# Side-chain replacements in an antibody against a SpoVT-AbrB domain-containing protein

The target was a SpoVT-AbrB domain-containing protein from Bacillales: MNNDNTIAAFHIKSNKGGILKLNTNKMYHWHIPKPLRTKVHQGDIVLVRTARGLEQVLVMKVFREEFEETQRKYKQVVKVLERAPKKEPVRNEG

The starting binder was an antibody Fv, with heavy and light variable domains: VH: QVQLQQSGPRLVRPSQTLSLTCAISGDSVSNGVEIWNWIRQSPSRGLEWLGYTLYSLNVINDYAVSVKSRITVNPDTSRNQFTLQLNSVTPEDTALYYCARLGADLYLDYWGQGTLVTVSS VL: QSALTQPASVSGSPGQSITISCTGTSSDFDDDDYVSWYQQHPDKAPKVLLYYVSKRPSGVSSRFSGSKSGNTASLTISGLQAEDQADYHCSSYDIDTLIVFGGGTKLTVL

Here is the predicted structure of the unmutated complex.
């Protein structure tokens, strides 16, 4: 829903011509800052903060952590870099 | 220690292309960690972000709406630098131009020395 | 056009404390913790004073402090000194441009 505050994502190893190679060994979580809450969606490529610096990840899931532990201090999403390709709508622009 | 050294012409005629270079030492334009920006400053507009390049898996650029139709920012990994090209300049593009690095903590931590570019006949 | 509003100028006497405001016009700024402040002396590049609202990079005097309440961020300079006479710029995170700047504030030390 619109209150989603967390992503689960894979690190991107390469992006050649729109074909991604992912590090699928483990999915990691990042916090979505409030200004971005409605602006990050599954399939987006986003820039995130890590212990090693700024890295690109593919958003696999957007969800809300409902625990008071939302202060778990996940590092944050910084920016949406590429939006997921849109499916052609069945009824476009109607 | 990271240093950004700017170069380029100080006078450009209207309708020409403004080209500036920012050479990086102590860091790499292509390490995928930092975002490399161009910013300009004028008395009438204050500080104005123009665009960036990020060289990670591929080159990622974004530009301010006000200049998007005329601007290109490119990394040059062989020379460890990045460039600004602003086409079809007018006297309103007269400004002090800066390159600057956006680090992982999301503030501009290193700035070039500035290049005052005058657009005049 | 700047989305962040700063007063055009402020002044103070040596030894006083002064505060410079930076006000956003959207609810997104209300929750935004990515506010930075830059000091700029004449003919010099800006230099960061604060990031994340209130954190100081190494080498920045503790006379500079920051806070944010609602849609207004504030830079406070305590023990004002002649060398504090400069322009001060706030900036914020923006999803579309990554960085947006306030209009800037000229501080005069009288």
């Amino acid at each position: 829903m619109n209150n989603d505050n967390t992503i689960a994502a894979f690190h991107i190893k390469s992006n050649k011509g729109g074909i991604l190679k992912l590090n699928t060994n483990k999915m990691y979580h990042w916090h979505i800052p409030k200004p971005l809450r409605t602006k990050v969606h599954q399939g987006d490529i986003v820039l995130v903060r890590t212990a090693r610096g700024l890295e690109q990840v593919l958003v696999m899931k957007v969800f809300r952590e409902e625990f008071e532990e939302t202060q778990r201090k996940y590092k944050q999403v910084v920016k949406v870099l590429e939006r997921a390709p849109k499916k052609e709508p069945v009824r476009n622009e109607g | 220690q990271v240093q950004l050294q700017q170069s380029g012409p100080r006078l450009v005629r209207p309708s020409q292309t403004l080209s500036l270079t920012c050479a990086i030492s102590g860091d790499s334009v292509s390490n995928g960690v930092e975002i490399w920006n161009w910013i300009r400053q004028s008395p009438s507009r204050g500080l104005e972000w123009l665009g960036y390049t990020l060289y990670s898996l591929n080159v990622i650029n974004d530009y301010a709406v006000s200049v998007k139709s005329r601007i290109t920012v490119n990394p040059d990994t062989s020379r460890n630098q990045f460039t600004l090209q602003l086409n079809s300049v007018t006297p309103e593009d007269t400004a002090l131009y800066y390159c600057a690095r956006l680090g992982a903590d999301l503030y501009l931590d290193y700035w070039g020395q500035g290049t005052l570019v005058t657009v005049s006949s | 056009q700047s989305a962040l509003t700063q007063p055009a100028s402020v002044s103070g006497s040596p030894g006083q404390s002064i505060t410079i405001s930076c006000t956003g016009t959207s609810s997104d700024f209300d929750d935004d913790d990515y506010v930075s402040w830059y000091q700029q002396h004449p003919d010099k590049a800006p230099k960061v004073l604060l990031y994340y609202v209130s954190k100081r990079p190494s080498g920045v005097s503790s006379r500079f402090s920051g806070s944010k309440s609602g849609n207004t961020a504030s830079l406070t300079i305590s023990g004002l000194q002649a060398e504090d006479q400069a322009d001060y710029h706030c900036s914020s995170y923006d999803i579309d441009t990554l960085i947006v700047f306030g209009g800037g504030t000229k501080l005069t030390v009288l």

All structures and binding outcomes here were predicted computationally, not measured. Numbering runs sequentially along each chain, and antibody residues are always marked heavy or light.

The site combined hydrophobic patches with basic side chains. The heavy loops covered target strand residues Leu47, Leu54 and Leu81, while the light loops met a helix at Lys34 to Leu36. Heavy Asp62 and heavy Asp105 formed salt bridges with target Lys79 and Arg49, respectively.

## 1. Light Leu98 to Gln

The light Leu98 to Gln mutant was predicted to bind worse and was dropped. The leucine, in CDR-L3, had rested against target Lys79, whereas the mutant could not be placed reliably. A polar amide may have been a poorer neighbour for the lysine's hydrocarbon stem.

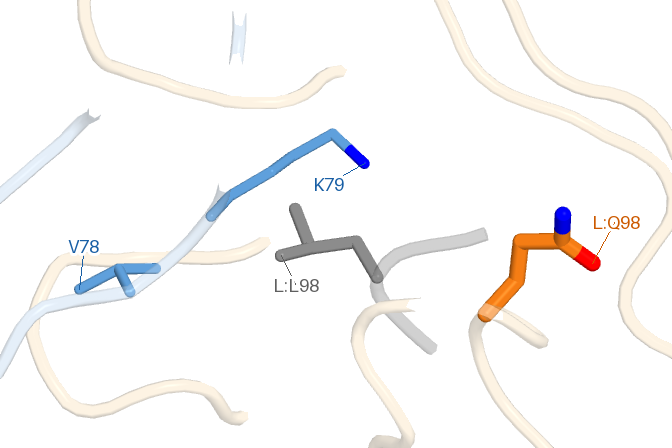
Light Leu98 (gray) to Gln (orange), with target Val78 and Lys79 (blue). Throughout, dashed lines are the polar contacts of just the one model drawn; only those that persist from model to model count as bonds in the text.

## 2. Light Tyr52 to Ser

On this prediction, light Tyr52 to Ser made binding stronger, and the mutant became the running best. The CDR-L2 tyrosine had lain against target Arg49 and hydrogen-bonded to it, while serine only grazed it. Those lost contacts did not explain the gain.

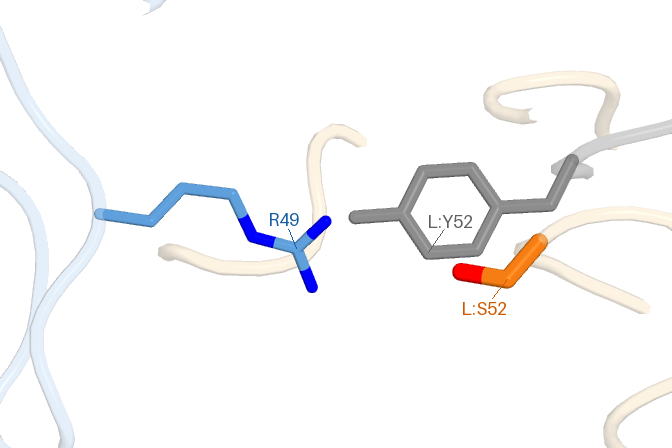
Light Tyr52 to Ser, beside target Arg49.

## 3. Heavy Asn58 to Gln and light Thr97 to Tyr

According to the model, heavy Asn58 to Gln with light Thr97 to Tyr greatly decreased binding, so neither was kept. The original residues, in CDR-H2 and CDR-L3, had only brushed target Gln56 and Lys79, respectively. The mutant gave no dependable complex. Both replacements added bulk, so crowding was possible, but neither could be blamed individually.

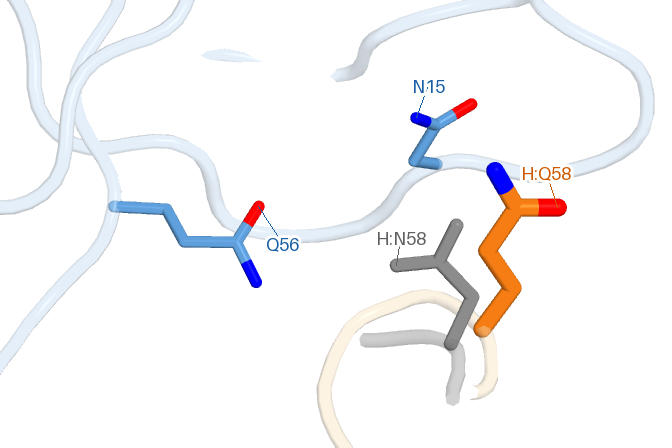
Heavy Asn58 to Gln, overlaid on the earlier design's pose, near target Asn15 and Gln56.

## 4. Heavy Leu57 to Thr

With heavy Leu57 to Thr, predicted binding deteriorated sharply, and leucine stayed. From CDR-H2 it had nestled against target Ile12, Ser14, Asn15 and Gln56. With threonine, the antibody's position became uncertain. A shorter, more polar side chain probably could not cover the same surface.

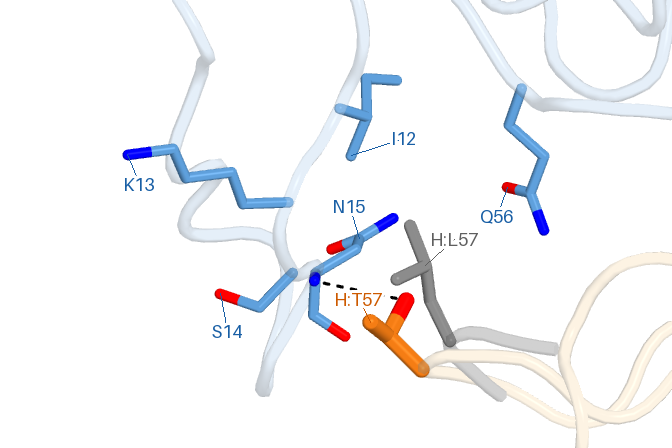
Heavy Leu57 to Thr, with target Ile12 through Asn15 and Gln56.

## 5. Light Tyr93 to Leu

For light Tyr93 to Leu, expected binding was far weaker than the running best's, and the mutant was set aside. The CDR-L3 tyrosine had touched target Pro35 and Val78 and hydrogen-bonded to the Val78 backbone. No trustworthy arrangement emerged with leucine, perhaps because it offered neither the flat ring nor the hydroxyl.

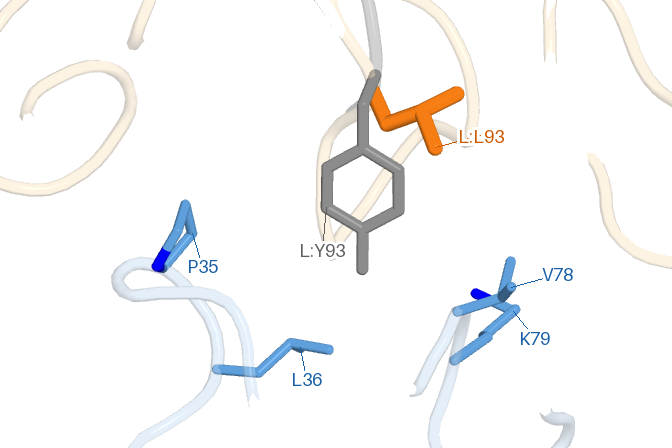
Light Tyr93 to Leu, among target Pro35, Leu36, Val78 and Lys79.

## 6. Heavy Leu57 to Ser

The heavy Leu57 to Ser mutant was modelled as a far worse binder and was discarded. Leucine's contacts with target Ile12, Ser14, Asn15 and Gln56 again gave way to an uncertain complex. Both small hydroxyl-bearing residues had now failed, suggesting that this patch needed nonpolar bulk despite its polar members.

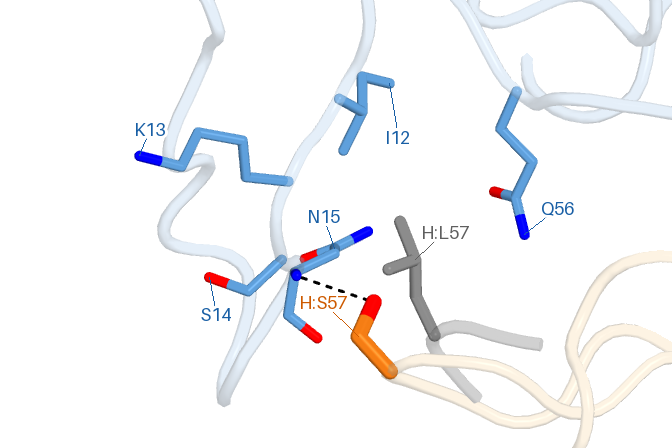
Heavy Leu57 to Ser, with target Ile12 through Asn15 and Gln56.

## 7. Heavy Val33 to Arg

Heavy Val33 to Arg strengthened predicted binding and was carried forward. Valine, in CDR-H1, had scarcely reached target Arg52, Gly53 and Leu54. Arginine lay against the first two, and its backbone hydrogen-bonded to that of target Leu54. The gain plausibly came from this closer seating of the loop, since a positive charge would not itself attract target Arg52.

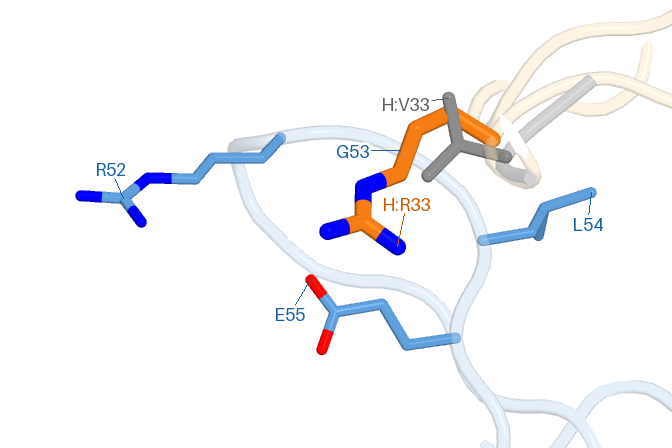
Heavy Val33 to Arg, alongside target Arg52 through Glu55.

## 8. Light Tyr34 to Asn and light Ile95 to Val

In the structural model, light Tyr34 to Asn with light Ile95 to Val increased binding, and both joined the running best. In CDR-L1, asparagine kept the hydrogen bonds to target Arg49 and Gln76 without the ring's packing. In CDR-L3, valine still met target Pro35 and Leu36 but no longer Lys39.

Heavy Leu106 also gained contact with target Arg49. Smaller side chains may have let CDR-H3 settle closer, though neither replacement was tested alone.

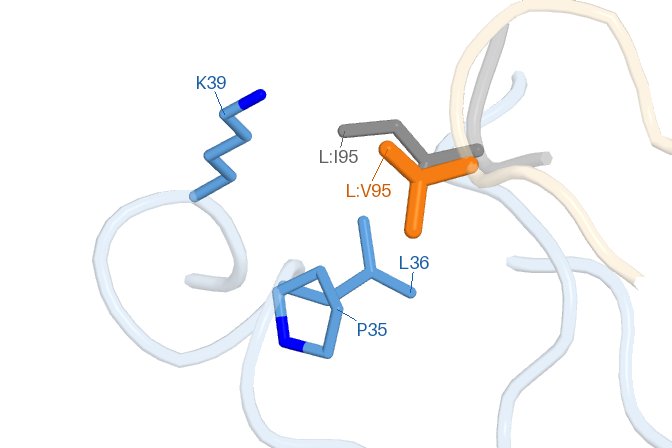
Light Ile95 to Val, near target Pro35, Leu36 and Lys39.

## 9. Light Asp31 to Thr

With light Asp31 to Thr, computed binding stayed about the same, and aspartate was retained. This CDR-L1 residue had paired with target Lys34 at the start but had no steady partner in the running best. Threonine merely skimmed that lysine, so apparently little was lost or gained.

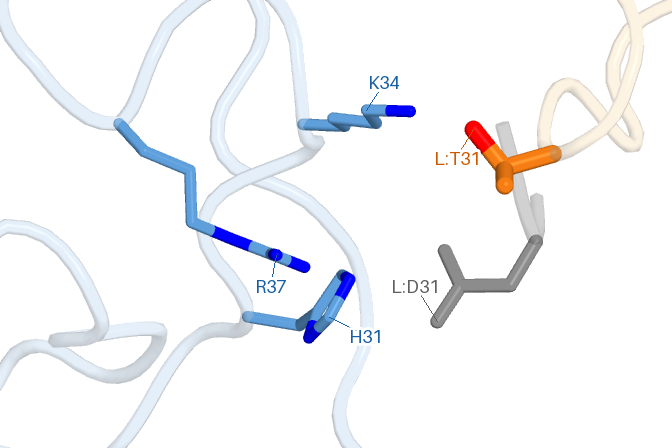
Light Asp31 to Thr, with target His31, Lys34 and Arg37.

## 10. Heavy Arg33 to Lys

For heavy Arg33 to Lys, expected binding was on par with the running best's, so arginine remained. Lysine gave up packing against target Arg52 and Gly53, as well as a salt bridge that arginine by then made with Glu55. It preserved the backbone bond to target Leu54, which suggested that this bond mattered more.

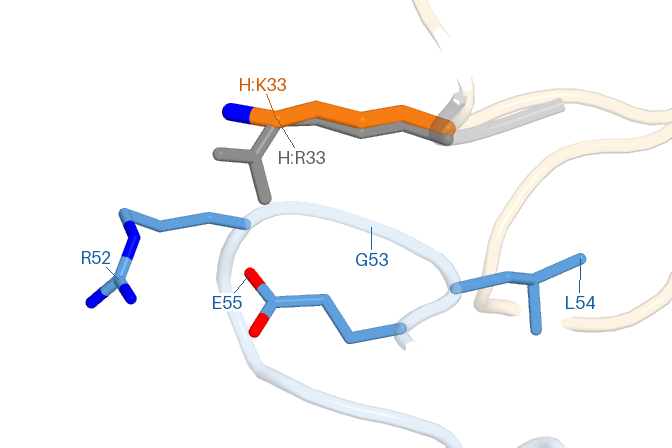
Heavy Arg33 to Lys, alongside target Arg52 through Glu55.

## 11. Heavy Ile60 to Tyr

The heavy Ile60 to Tyr mutant was a keeper, predicted to bind better. Isoleucine, in CDR-H2, had touched only target Leu81. Tyrosine held that contact and extended to Glu82, adding packing and a hydrogen bond. A ring with a polar tip seemed well suited to a leucine beside a carboxylate.

The surrounding contacts shifted too. Heavy Asn58 moved its hydrogen bond from target Gln56 to Glu82, the heavy Gly32 backbone bonded to target Gln56, and heavy Leu54 met target Leu81. Light Asp96 and light Leu98 lost their contacts with target Lys79.

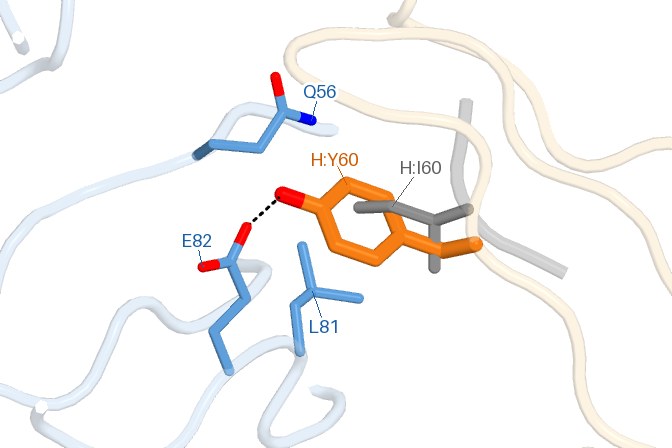
Heavy Ile60 to Tyr, with target Gln56, Leu81 and Glu82.

## 12. Light Asp28 to Met and light Leu98 to Phe

On this prediction, light Asp28 to Met with light Leu98 to Phe made binding weaker, and both were dropped. Methionine, in CDR-L1, lost aspartate's contact with target Pro35. Phenylalanine leaned on target Lys79, whereas leucine by then only grazed Val78.

Light Asp30 gained contact with target Lys34, but light Asp31 lost its salt bridge to it. Disturbing CDR-L1 may have outweighed the new packing, although the two replacements' effects could not be separated.

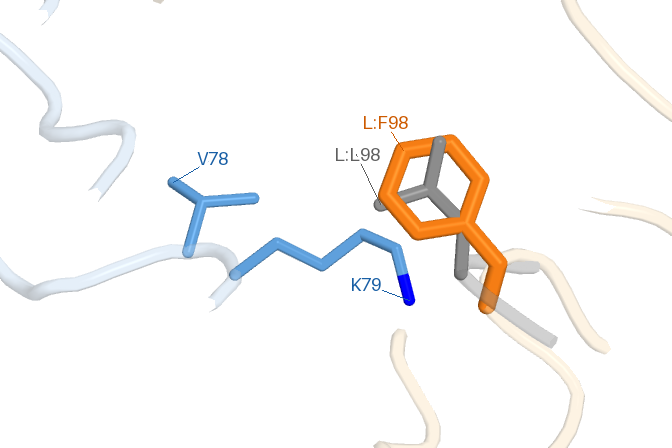
Light Leu98 to Phe, beside target Val78 and Lys79.

## 13. Heavy Ala104 to Glu and light Tyr93 to Leu

According to the model, heavy Ala104 to Glu with light Tyr93 to Leu reduced binding severely, and the running best stood. In CDR-H3, glutamate kept alanine's backbone bond to target Arg49 and its contact with Gly53. It added a bond to the target Gly53 backbone but lost contact with target Leu54. Light Leu93 hardly reached target Val78 and lacked tyrosine's hydrogen bond.

Heavy Gly32, heavy Arg33 and light Asn34 also lost bonds to target Gln56, Leu54 and Arg49, respectively. Because the leucine replacement had been very damaging alone, glutamate's own effect remained unknown.

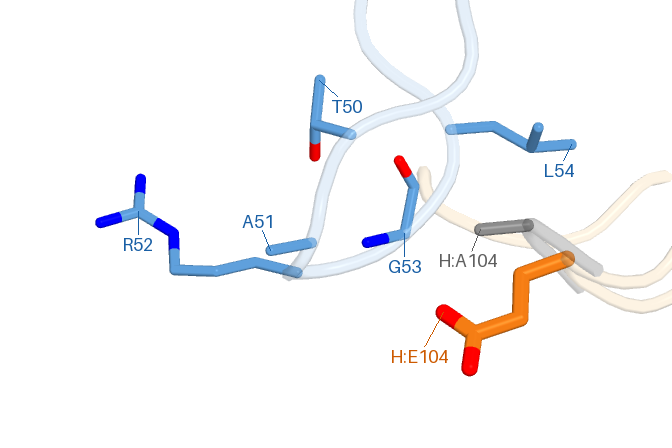
Heavy Ala104 to Glu, with target Thr50 through Leu54.

## 14. Heavy Arg33 to Ala and light Tyr93 to Pro

With heavy Arg33 to Ala and light Tyr93 to Pro, predicted binding deteriorated greatly, and neither was adopted. Alanine lost the contact with target Gly53 and the backbone bond to target Leu54, which it now only brushed. Proline kept none of tyrosine's hold on target Val78.

Heavy Gly32 let go of target Gln56, heavy Leu57 left target Ser14, and light Asp31 switched its salt bridge from target Lys34 to Arg37. Losing the tyrosine could have accounted for the decline, but alanine may have contributed.

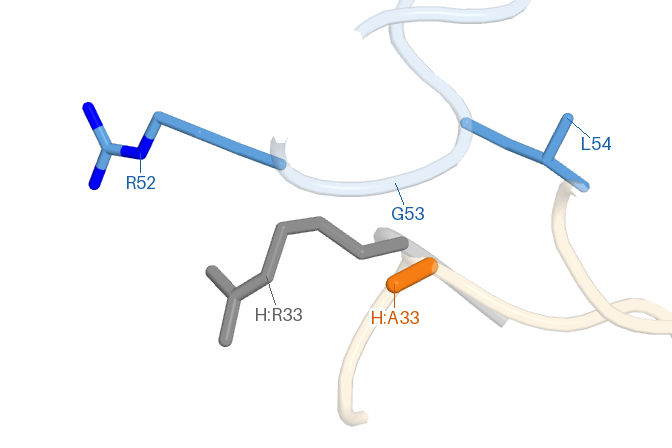
Heavy Arg33 to Ala, near target Arg52, Gly53 and Leu54.

## 15. Light Asp96 to Gln

For light Asp96 to Gln, expected binding roughly matched the running best's, and aspartate stayed. This CDR-L3 position exchanged a salt bridge with target Lys39 for a bond from its own backbone to target Lys79. Light Leu98 regained contact with target Lys79, while heavy Arg33 came near the like-charged target Arg52. The gains and losses may have cancelled.

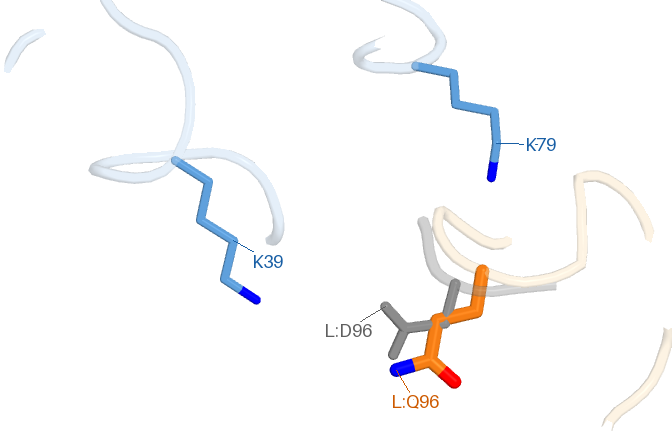
Light Asp96 to Gln, with target Lys39 and Lys79.

## The final design and what the target favored

The best design was mutant 11, predicted to bind far better than the start and modelled with a confident interface. It carried heavy Val33 to Arg, heavy Ile60 to Tyr, light Tyr34 to Asn, light Tyr52 to Ser and light Ile95 to Val.

Its sequence was: VH: QVQLQQSGPRLVRPSQTLSLTCAISGDSVSNGREIWNWIRQSPSRGLEWLGYTLYSLNVYNDYAVSVKSRITVNPDTSRNQFTLQLNSVTPEDTALYYCARLGADLYLDYWGQGTLVTVSS VL: QSALTQPASVSGSPGQSITISCTGTSSDFDDDDNVSWYQQHPDKAPKVLLYSVSKRPSGVSSRFSGSKSGNTASLTISGLQAEDQADYHCSSYDVDTLIVFGGGTKLTVL

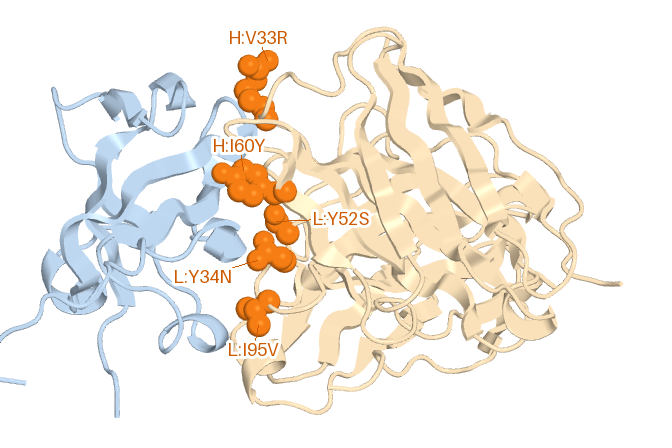
The final complex, with the target pale blue, the antibody pale orange and side chains that differ from the start as orange spheres.

The predictions most clearly favored keeping nonpolar heavy Leu57 against target Ile12, Ser14 and Asn15, and aromatic light Tyr93 bonded to the target Val78 backbone. They also favored tyrosine at heavy 60, spanning target Leu81 and Glu82, and arginine or lysine at heavy 33, with its backbone bonded to target Leu54. Smaller residues were preferred at light 52 and, as a pair, at light 34 and 95. Acidic heavy Asp62 and heavy Asp105 still paired with target Lys79 and Arg49, though neither was varied.

Light 31 and light 96 each tolerated a neutral polar residue. The predictions argued against small polar residues at heavy 57, glutamine at light 98 and every tested mutant lacking light Tyr93.